Interviewer: The target is ferrous iron transport protein A from a Nitrososphaeria archaeon: MVERSMDYDAGSKPLNVYPLSIIEEGKTVKIVKIVGGRGLVRRLYEIGLLPGAEIQVLRNSKHGPVIIRNSLSGTFSLGFGVAKKIMVEVMQ

The starting antibody Fv, numbered sequentially along each chain, is: VH: EVQLVESGGGLVQPGGSLRLSCAASGFTSDFDLIHWVRQAPGKGLEWVGAIWWDDGDTNYADSVKGRFTISADTSKNTAYLQMNSLRAEDTAVYYCARSYIPKNLGALDYWGQGTLVTVSS VL: DIQMTQSPSSLSASVGDRVTITCRASQVIIYLLAWYQQKPGKAPKLLIYAASRLQSGVPSRFSGSGSGTDFTLTISSLQPEDFATYYCQQDYTDPYTFGQGTKVEIK

Folding the sequences together gives this model.
């Protein structure tokens, strides 16, 4: 975020997109994209983690698995390496 | 100050191999992926593949999968494109470019100048 | 793979004209689309990311719009330095495909 706050122009707005791996517990986020190979993308899609999906971060110690809840498909544990490849937008 | 520089292009025979380098400076913590993009003479842009800087995870276009390998040496701030089993259709200017997801998602905001690879019999 | 189709393939216009280039994706890519400018002998330069967000340092006469499958790059008042080839690229999923390009020639 630091980079974005200093580069504000007329007509442009800060991009509010972050890796899931750094999202604070309790936040609700919307998946924007998954940056990974086809196998990873397929596995995440199968559990409802696709662009547009809303999920809640239940636990994130920032150095271990990220626990998330998708209201439609349940609760999942994502390894840190997977979570960093899921780009999300924080909901208000 | 922020710069990507490709090197290693040249003339090579079909079936041969060549390794390209992409030296990054000023980027020490400011990118997530290094991409390779190529452009055949007089043609458009074609994405070749990319590497995650921090864990080395890679993705490739189907046209190069199995023949090209992307790697990185973070101690030298350099990414590499190893090209094997080269074909005439691999003739192109090869660019490296970066994406930094927090800033521009997957868009390629910094590009090198390109290096020409010519594959001819 | 997602095919990106640009229209037109080329155009000629005068300084001061409003120029519009379109890009259509073969499937929904939401807003994950970038526009690049490339001048002869040079690397591409990012103009627009996330369909509509202007890259820092790019003149405000450039704008982007669209979502889903249909996207537009607009140059509101064409300048002599804007003659170039323009490419769209989807960054929704690999392979991160480009459109075939649109060459803009200044009359």
């Amino acid at each position: 975020m630091v980079e974005r706050s200093m580069d504000y122009d007329a007509g442009s707005k800060p991009l509010n997109v972050y890796p899931l791996s750094i999202i604070e517990e309790g936040k609700t986020v919307k998946i924007v994209k998954i940056v990974g190979g086809r196998g990873l993308v397929r596995r995440l899609y199968e559990i409802g983690l696709l662009p547009g999906a809303e999920i809640q971060v239940l636990r994130n110690s920032k150095h271990g698995p990220v626990i998330i809840r998708n209201s439609l498909s349940g609760t999942f544990s994502l390894g840190f390496g997977v979570a960093k490849k899921i780009m999300v937008e924080v909901m208000q | 100050e922020v710069q990507l520089v490709e090197s290693g292009g040249g003339l090579v025979q079909p079936g041969g191999s060549l390794r390209l380098s992409c030296a990054a400076s000023g980027f020490t913590s400011d990118f997530d992926l290094i991409h390779w993009v190529r452009q055949a003479p007089g043609k458009g842009l074609e994405w070749v593949g990319a590497i995650w800087w921090d864990d080395g995870d890679t993705n490739y276009a189907d046209s190069v999968k199995g023949r090209f390998t992307i790697s990185a040496d973070t101690s030298k701030n350099t990414a590499y494109l190893q090209m094997n089993s080269l074909r005439a259709e691999d003739t192109a200017v090869y660019y490296c470019a970066r994406s930094y997801i927090p800033k521009n998602l997957g868009a390629l905001d910094y590009w090198g100048q390109g290096t020409l690879v010519t594959v001819s019999s | 793979d997602i095919q990106m189709t640009q229209s037109p393939s080329s155009l000629s216009a005068s300084v001061g004209d409003r120029v519009t280039i379109t890009c259509r994706a073969s499937q929904v890519i939401i807003y994950l689309l970038a526009w690049y400018q490339q001048k002869p002998g040079k690397a591409p330069k990012l103009l627009i990311y996330a369909a509509s967000r202007l890259q820092s340092g790019v003149p405000s006469r450039f704008s982007g719009s669209g979502s889903g499958t249909d996207f537009t790059l607009t140059i509101s008042s064409l300048q002599p330095e804007d003659f170039a080839t323009y490419y769209c690229q989807q960054d929704y999923t690999d392979p991160y495909t480009f459109g075939q390009g649109t060459k803009v020639e200044i009359k």

Designer: All structures and binding effects here are computed, not measured.

Interviewer: What happens in the first trial, heavy Leu105Arg + light Pro95Ile?

Designer: Heavy Leu105, in CDR-H3, rests against target Leu15 and Val17, and light Pro95, in CDR-L3, grazes target Arg38. The pair is predicted to bind worse. The variant cannot be placed reliably, so its contacts are unknown, though arginine may suit that hydrophobic patch poorly.

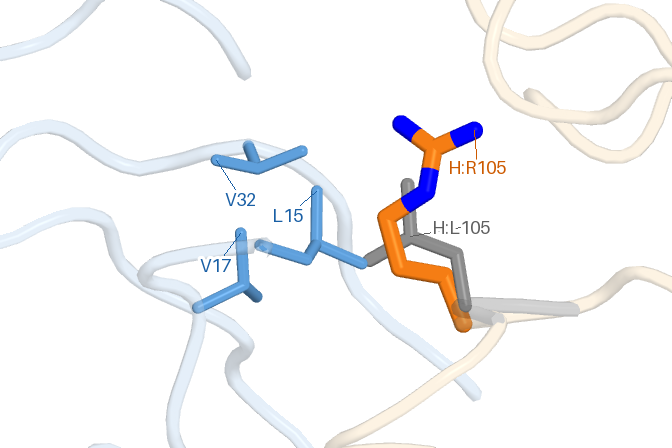
Heavy Leu105Arg, overlaid on the parent's pose, lies by target Leu15, Val17 and Val32, with the old side chain gray, the new orange and the target blue. Dashes in these pictures mark polar contacts in a single prediction; some don't hold up in repeat predictions, and the text doesn't count them.

Interviewer: And heavy Phe31Tyr + light Ile30Leu?

Designer: Heavy Phe31, in CDR-H1, has no stable contact, and light Ile30, in CDR-L1, brushes target Val32. This variant is superior by the score and becomes the parent. Heavy Tyr31 packs against target Pro19 and Lys84 and hydrogen-bonds to Ser21, while heavy Asp30 gains contacts with target Phe80 and Lys84. Light Leu30 still only brushes the target. The hydroxyl plausibly anchors the ring, but neither mutation is isolated.

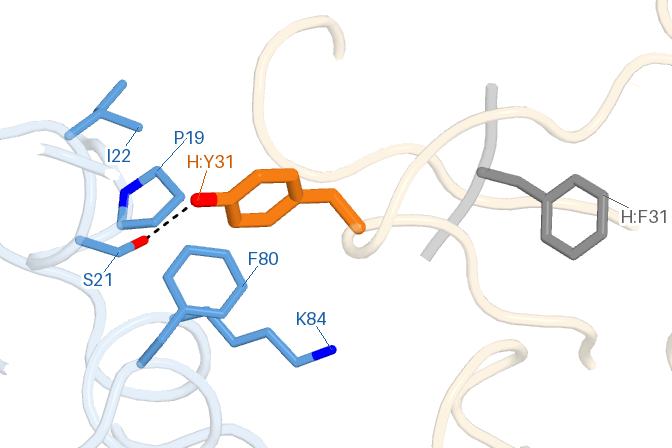
Heavy Phe31Tyr appears with target Pro19, Ser21, Ile22, Phe80 and Lys84, the old binder overlaid on the new pose.

Interviewer: What about heavy Trp52Phe alone?

Designer: This CDR-H2 tryptophan hydrogen-bonds to the backbone of target Val35 and lies against Val35, Lys84 and Lys85. Predicted binding is worse. Phenylalanine, lacking the indole NH, loses the bond, and it also leaves Lys84. Either loss may matter in this parent.

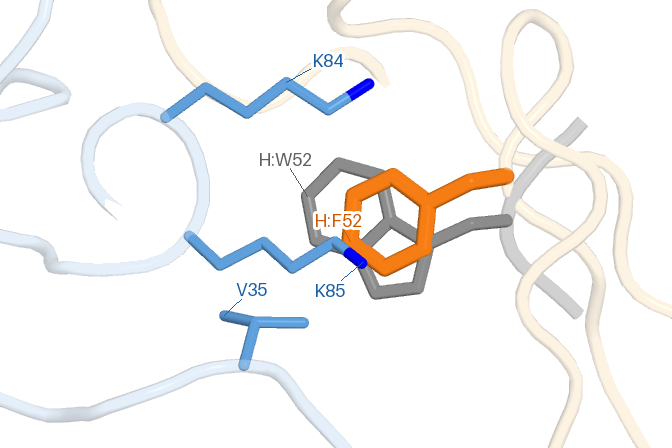
Heavy Trp52Phe is shown with target Val35, Lys84 and Lys85.

Interviewer: How does light Leu32Phe fare?

Designer: The leucine, in CDR-L1, only skims Val32 and Lys33 on a target strand. The mutant is predicted to bind better and is carried forward. Phenylalanine packs against both, probably because its broad ring covers more of the valine and the lysine's hydrocarbon stem. The pose shifts too, adding a hydrogen bond from heavy Asp30 to target His63 and a salt bridge from heavy Asp62 to target Arg38.

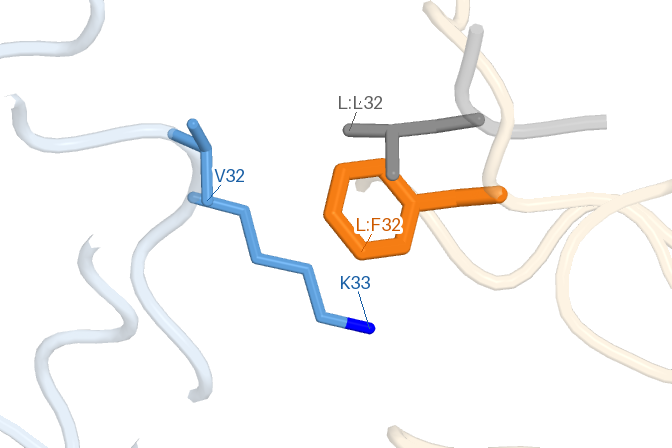
Light Leu32Phe sits beside target Val32 and Lys33.

Interviewer: What comes of heavy Pro102Val + heavy Leu105Thr, both in CDR-H3?

Designer: Pro102 grazes target Pro19, while Leu105 covers target Leu15 and Val17 and bonds through its backbone to Lys33. The score is essentially unchanged, so the parent stays. Valine packs against Pro19, and threonine gives up Leu15 but keeps the rest. Gain and loss may cancel.

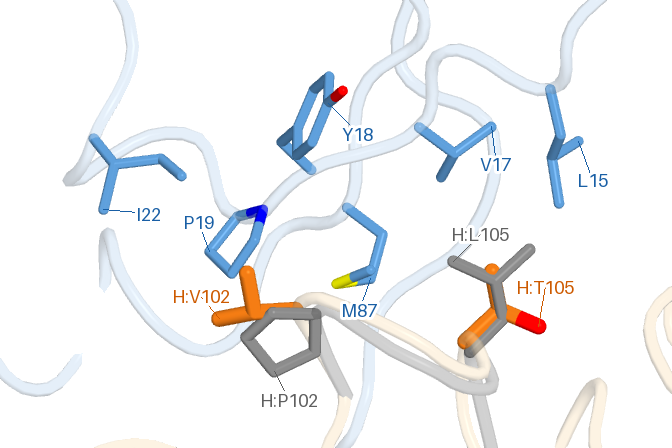
Heavy Pro102Val + heavy Leu105Thr appear with target Leu15, Val17, Tyr18, Pro19, Ile22 and Met87.

Interviewer: And heavy Tyr31Ala + light Leu30Asp?

Designer: Heavy Tyr31 now touches target Pro19, Phe80 and Lys84 and bonds to Ser21, and light Leu30 leans on target Val32. The variant is far inferior by the score. Alanine scarcely reaches Pro19, the aspartate finds no lasting partner, and heavy Asp30 loses its hydrogen bonds. Removing the ring and putting a charge beside a valine could both contribute.

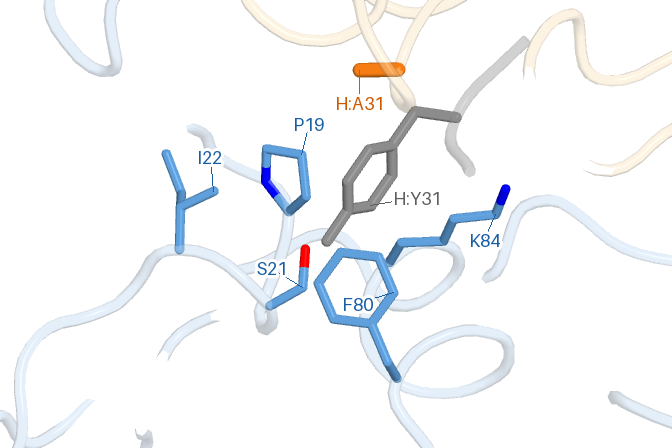
Heavy Tyr31Ala is shown with target Pro19, Ser21, Ile22, Phe80 and Lys84.

Interviewer: What does heavy Trp52Gln + light Phe32Gln do?

Designer: Heavy Trp52 holds target Val35, Lys84 and Lys85, and light Phe32 covers target Val32 and Lys33. The prediction is for much worse binding. Both glutamines make only glancing contact, the pose moves, and heavy Asp30 loses target His63, Phe80 and Lys84. Flexible polar side chains seem poor substitutes for flat rings here.

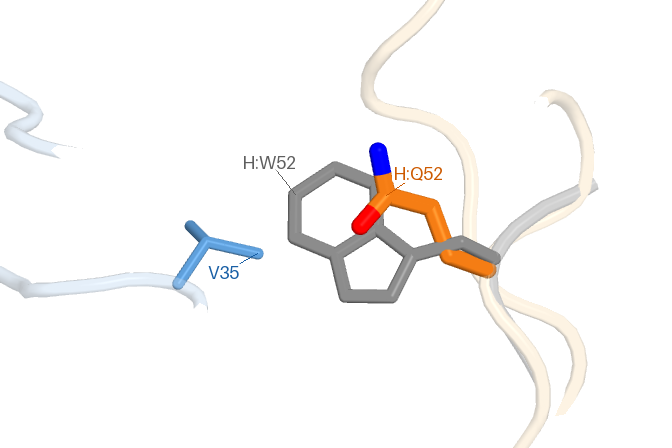
Heavy Trp52Gln appears by target Val35, the old binder overlaid on the new pose.

Interviewer: How about heavy Asp30Gly + light Tyr92Phe?

Designer: Heavy Asp30 contacts target His63, Phe80 and Lys84, and light Tyr92, in CDR-L3, lies against target Lys33. The result is about level with the parent, which is retained. Glycine keeps only the backbone bond to Lys84, while phenylalanine packs against Lys33 and Pro51. Either the aspartate side chain adds little or the extra packing compensates.

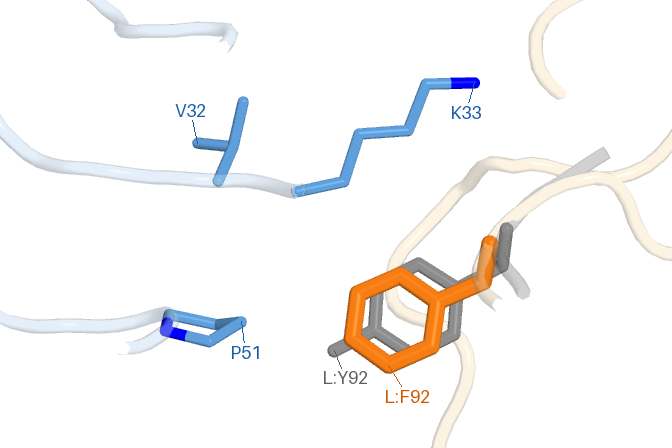
Light Tyr92Phe is drawn with target Val32, Lys33 and Pro51.

Interviewer: And light Thr93Ala + light Asp94Ser, in CDR-L3?

Designer: Thr93 has no persistent contact, and Asp94 just brushes target Gly36. The pair comes out superior by the score, making a new parent. Neither new residue touches more than before, so direct contacts don't explain it. The effect may be indirect: light Tyr31 gains a hydrogen bond to target Glu89, and light Tyr92 reaches target Pro51.

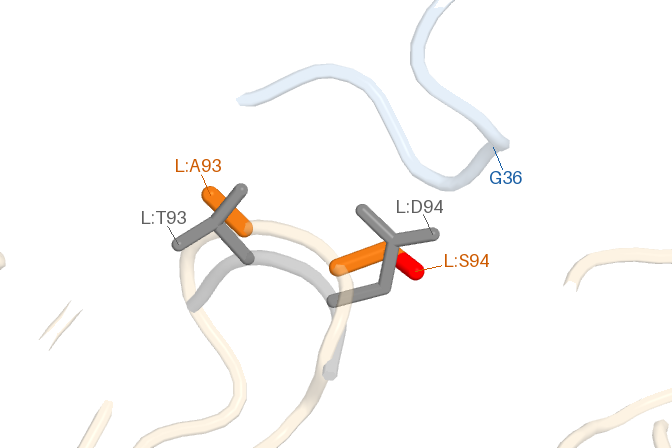
Light Thr93Ala + light Asp94Ser appear near target Gly36.

Interviewer: What follows from heavy Trp52Gln + light Phe32Trp?

Designer: Heavy Trp52 still bonds to target Val35 and packs there and on Lys84 and Lys85, with light Phe32 over target Val32 and Lys33. This one is predicted to bind far worse. Light Trp32 adds target Val17 and a bond to the Val32 backbone, but heavy Gln52 loses Val35 and hardly meets the lysines. Glutamine is the likelier cause, though the larger light-chain ring is not tested alone.

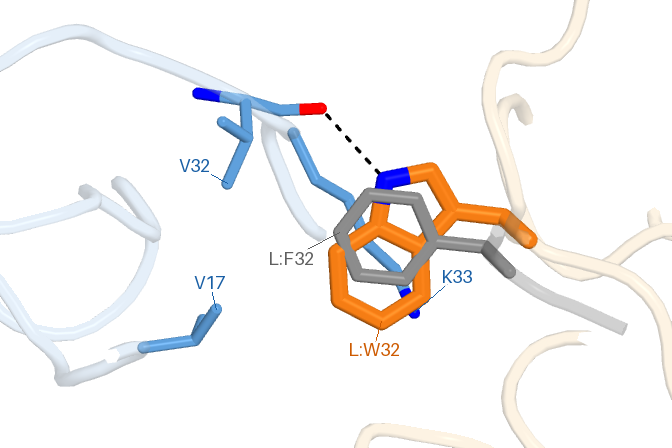
Light Phe32Trp is shown with target Val17, Val32 and Lys33.

Interviewer: What about light Asp91Trp?

Designer: This CDR-L3 aspartate makes a salt bridge and a backbone hydrogen bond with target Lys33. By the score, the mutant is greatly inferior. Tryptophan keeps the backbone bond and packs against the lysine, but cannot pair with its charge. Heavy Leu105 also loses its bond to Lys33, and light Tyr31 its bond to target Glu89. The site appears to need a compact acid.

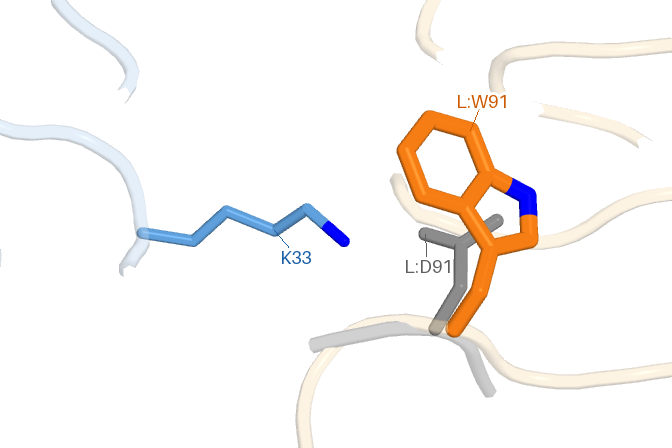
Light Asp91Trp sits beside target Lys33.

Interviewer: How does heavy Trp52Phe behave in the current parent?

Designer: The tryptophan has the same contacts with target Val35, Lys84 and Lys85. This time predicted binding is about equal, and the parent stays. Phenylalanine again loses the Val35 bond and Lys84, but light Tyr96 gains a bond to the backbone of target Gly36, which may compensate. The indole's value seems to depend on context.

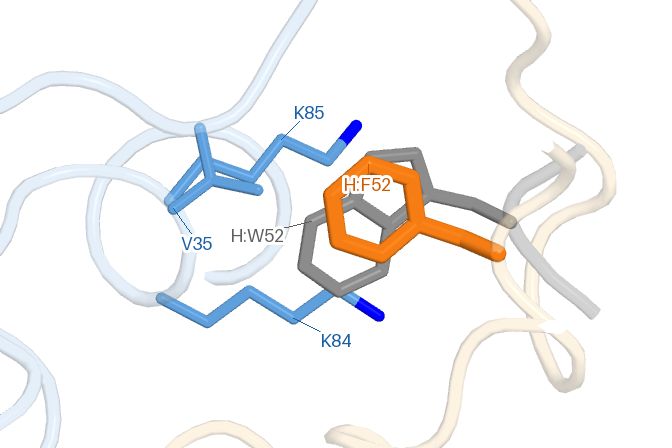
Heavy Trp52Phe is drawn with target Val35, Lys84 and Lys85.

Interviewer: And light Tyr31Phe + light Phe32Tyr, in CDR-L1?

Designer: Tyr31 rests on target Val17 and bonds to Glu89, while Phe32 covers target Val32 and Lys33. Moving the hydroxyl leaves the design far inferior by the score. Light Phe31 loses Glu89 and only grazes Val17, whereas light Tyr32 adds no contact. Heavy Trp52 and Leu105 lose their hydrogen bonds too. The missing hydroxyl, the added one or both may unsettle the fit.

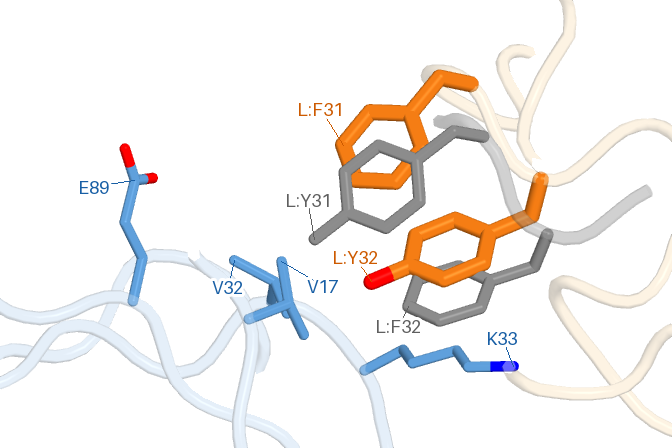
Light Tyr31Phe + light Phe32Tyr appear with target Val17, Val32, Lys33 and Glu89.

Interviewer: What happens with heavy Trp52Phe + light Phe32Leu?

Designer: The old rings cover target Val35, Lys84 and Lys85, and target Val32 and Lys33, respectively. Much worse binding is predicted. Both replacements keep that packing, but heavy Trp52's hydrogen bond goes, as does heavy Leu105's, and light Leu30 and Tyr31 lose their packing. Since heavy Trp52Phe alone is tolerated in this parent, the leucine, or the combination, is probably responsible.

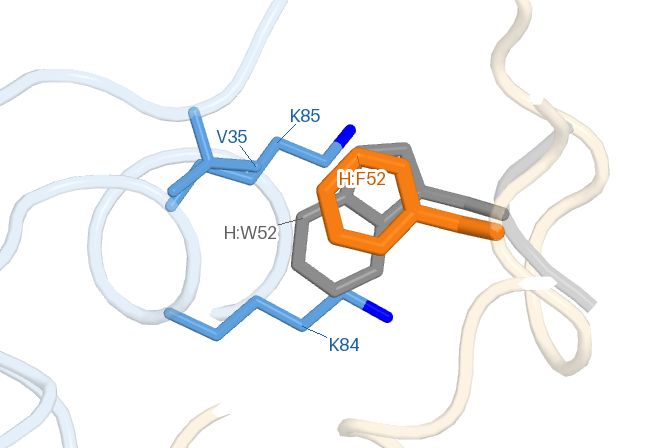
Heavy Trp52Phe appears beside target Val35, Lys84 and Lys85.

Interviewer: And heavy Tyr31Phe + light Phe32Leu?

Designer: Heavy Tyr31 bonds to target Ser21 amid Pro19, Phe80 and Lys84, and light Phe32 packs against target Val32 and Lys33. Restoring both starting residues is far inferior by the score. Leucine keeps its contacts, but the pose shifts, heavy Phe31 has no stable partner, and heavy Asp30 loses its hold. That fits an anchoring role for the hydroxyl, though the leucine may share the cost.

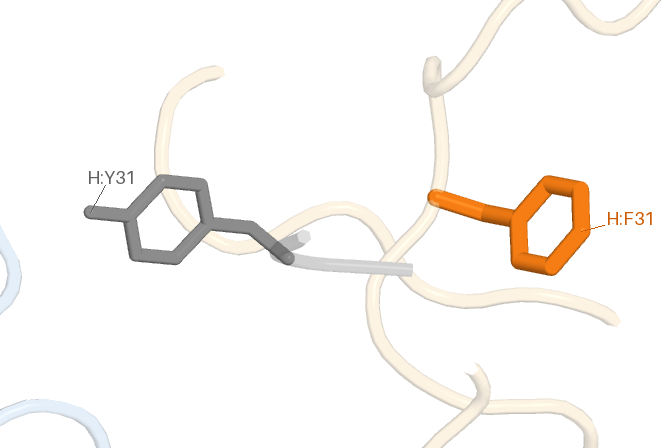
Heavy Tyr31Phe is shown with the old binder overlaid on the new pose and no target residue close enough to draw.

Interviewer: Which design is best overall?

Designer: The one carrying heavy Phe31Tyr + light Ile30Leu + light Leu32Phe + light Thr93Ala + light Asp94Ser. It has a confidently modelled interface and is predicted to bind far better than the start. Its sequence is: VH: EVQLVESGGGLVQPGGSLRLSCAASGFTSDYDLIHWVRQAPGKGLEWVGAIWWDDGDTNYADSVKGRFTISADTSKNTAYLQMNSLRAEDTAVYYCARSYIPKNLGALDYWGQGTLVTVSS VL: DIQMTQSPSSLSASVGDRVTITCRASQVILYFLAWYQQKPGKAPKLLIYAASRLQSGVPSRFSGSGSGTDFTLTISSLQPEDFATYYCQQDYASPYTFGQGTKVEIK

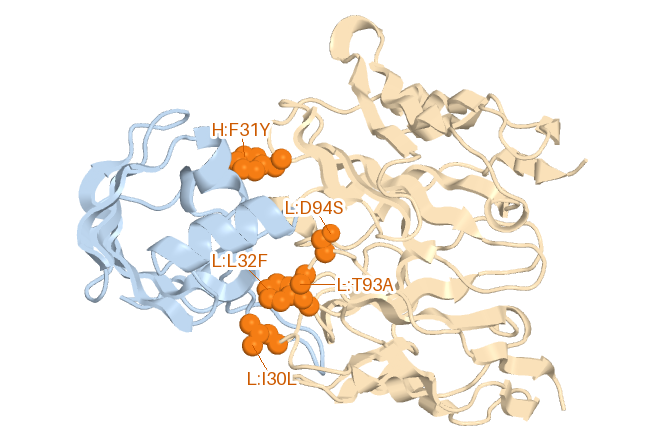
The final complex shows the target in pale blue, the binder in pale orange and side chains that differ from the start as orange spheres.

Interviewer: What does this target want from a binder?

Designer: The predictions favor rings over its exposed valines and lysine stems, with acids meeting the lysine charges. The clearest cases, each tested singly, are light Phe32 over target Val32 and Lys33, and light Asp91 paired with Lys33. Heavy 52 suits an aromatic against target Val35, most reliably tryptophan.

Evidence from paired mutations favors tyrosines at heavy 31 and light 31, bonding to target Ser21 and Glu89, with leucine at light 30 and small, neutral residues at light 93 and 94. Heavy Asp54, Asp55 and Asp57 pair with target Lys84 and Lys85 in the model, but are never varied.

The predictions argue against a bulky residue replacing light Asp91 and leucine at light 32. More tentatively, they disfavor glutamine in place of the rings, new charges beside hydrophobic patches, and removing either anchoring tyrosine's hydroxyl.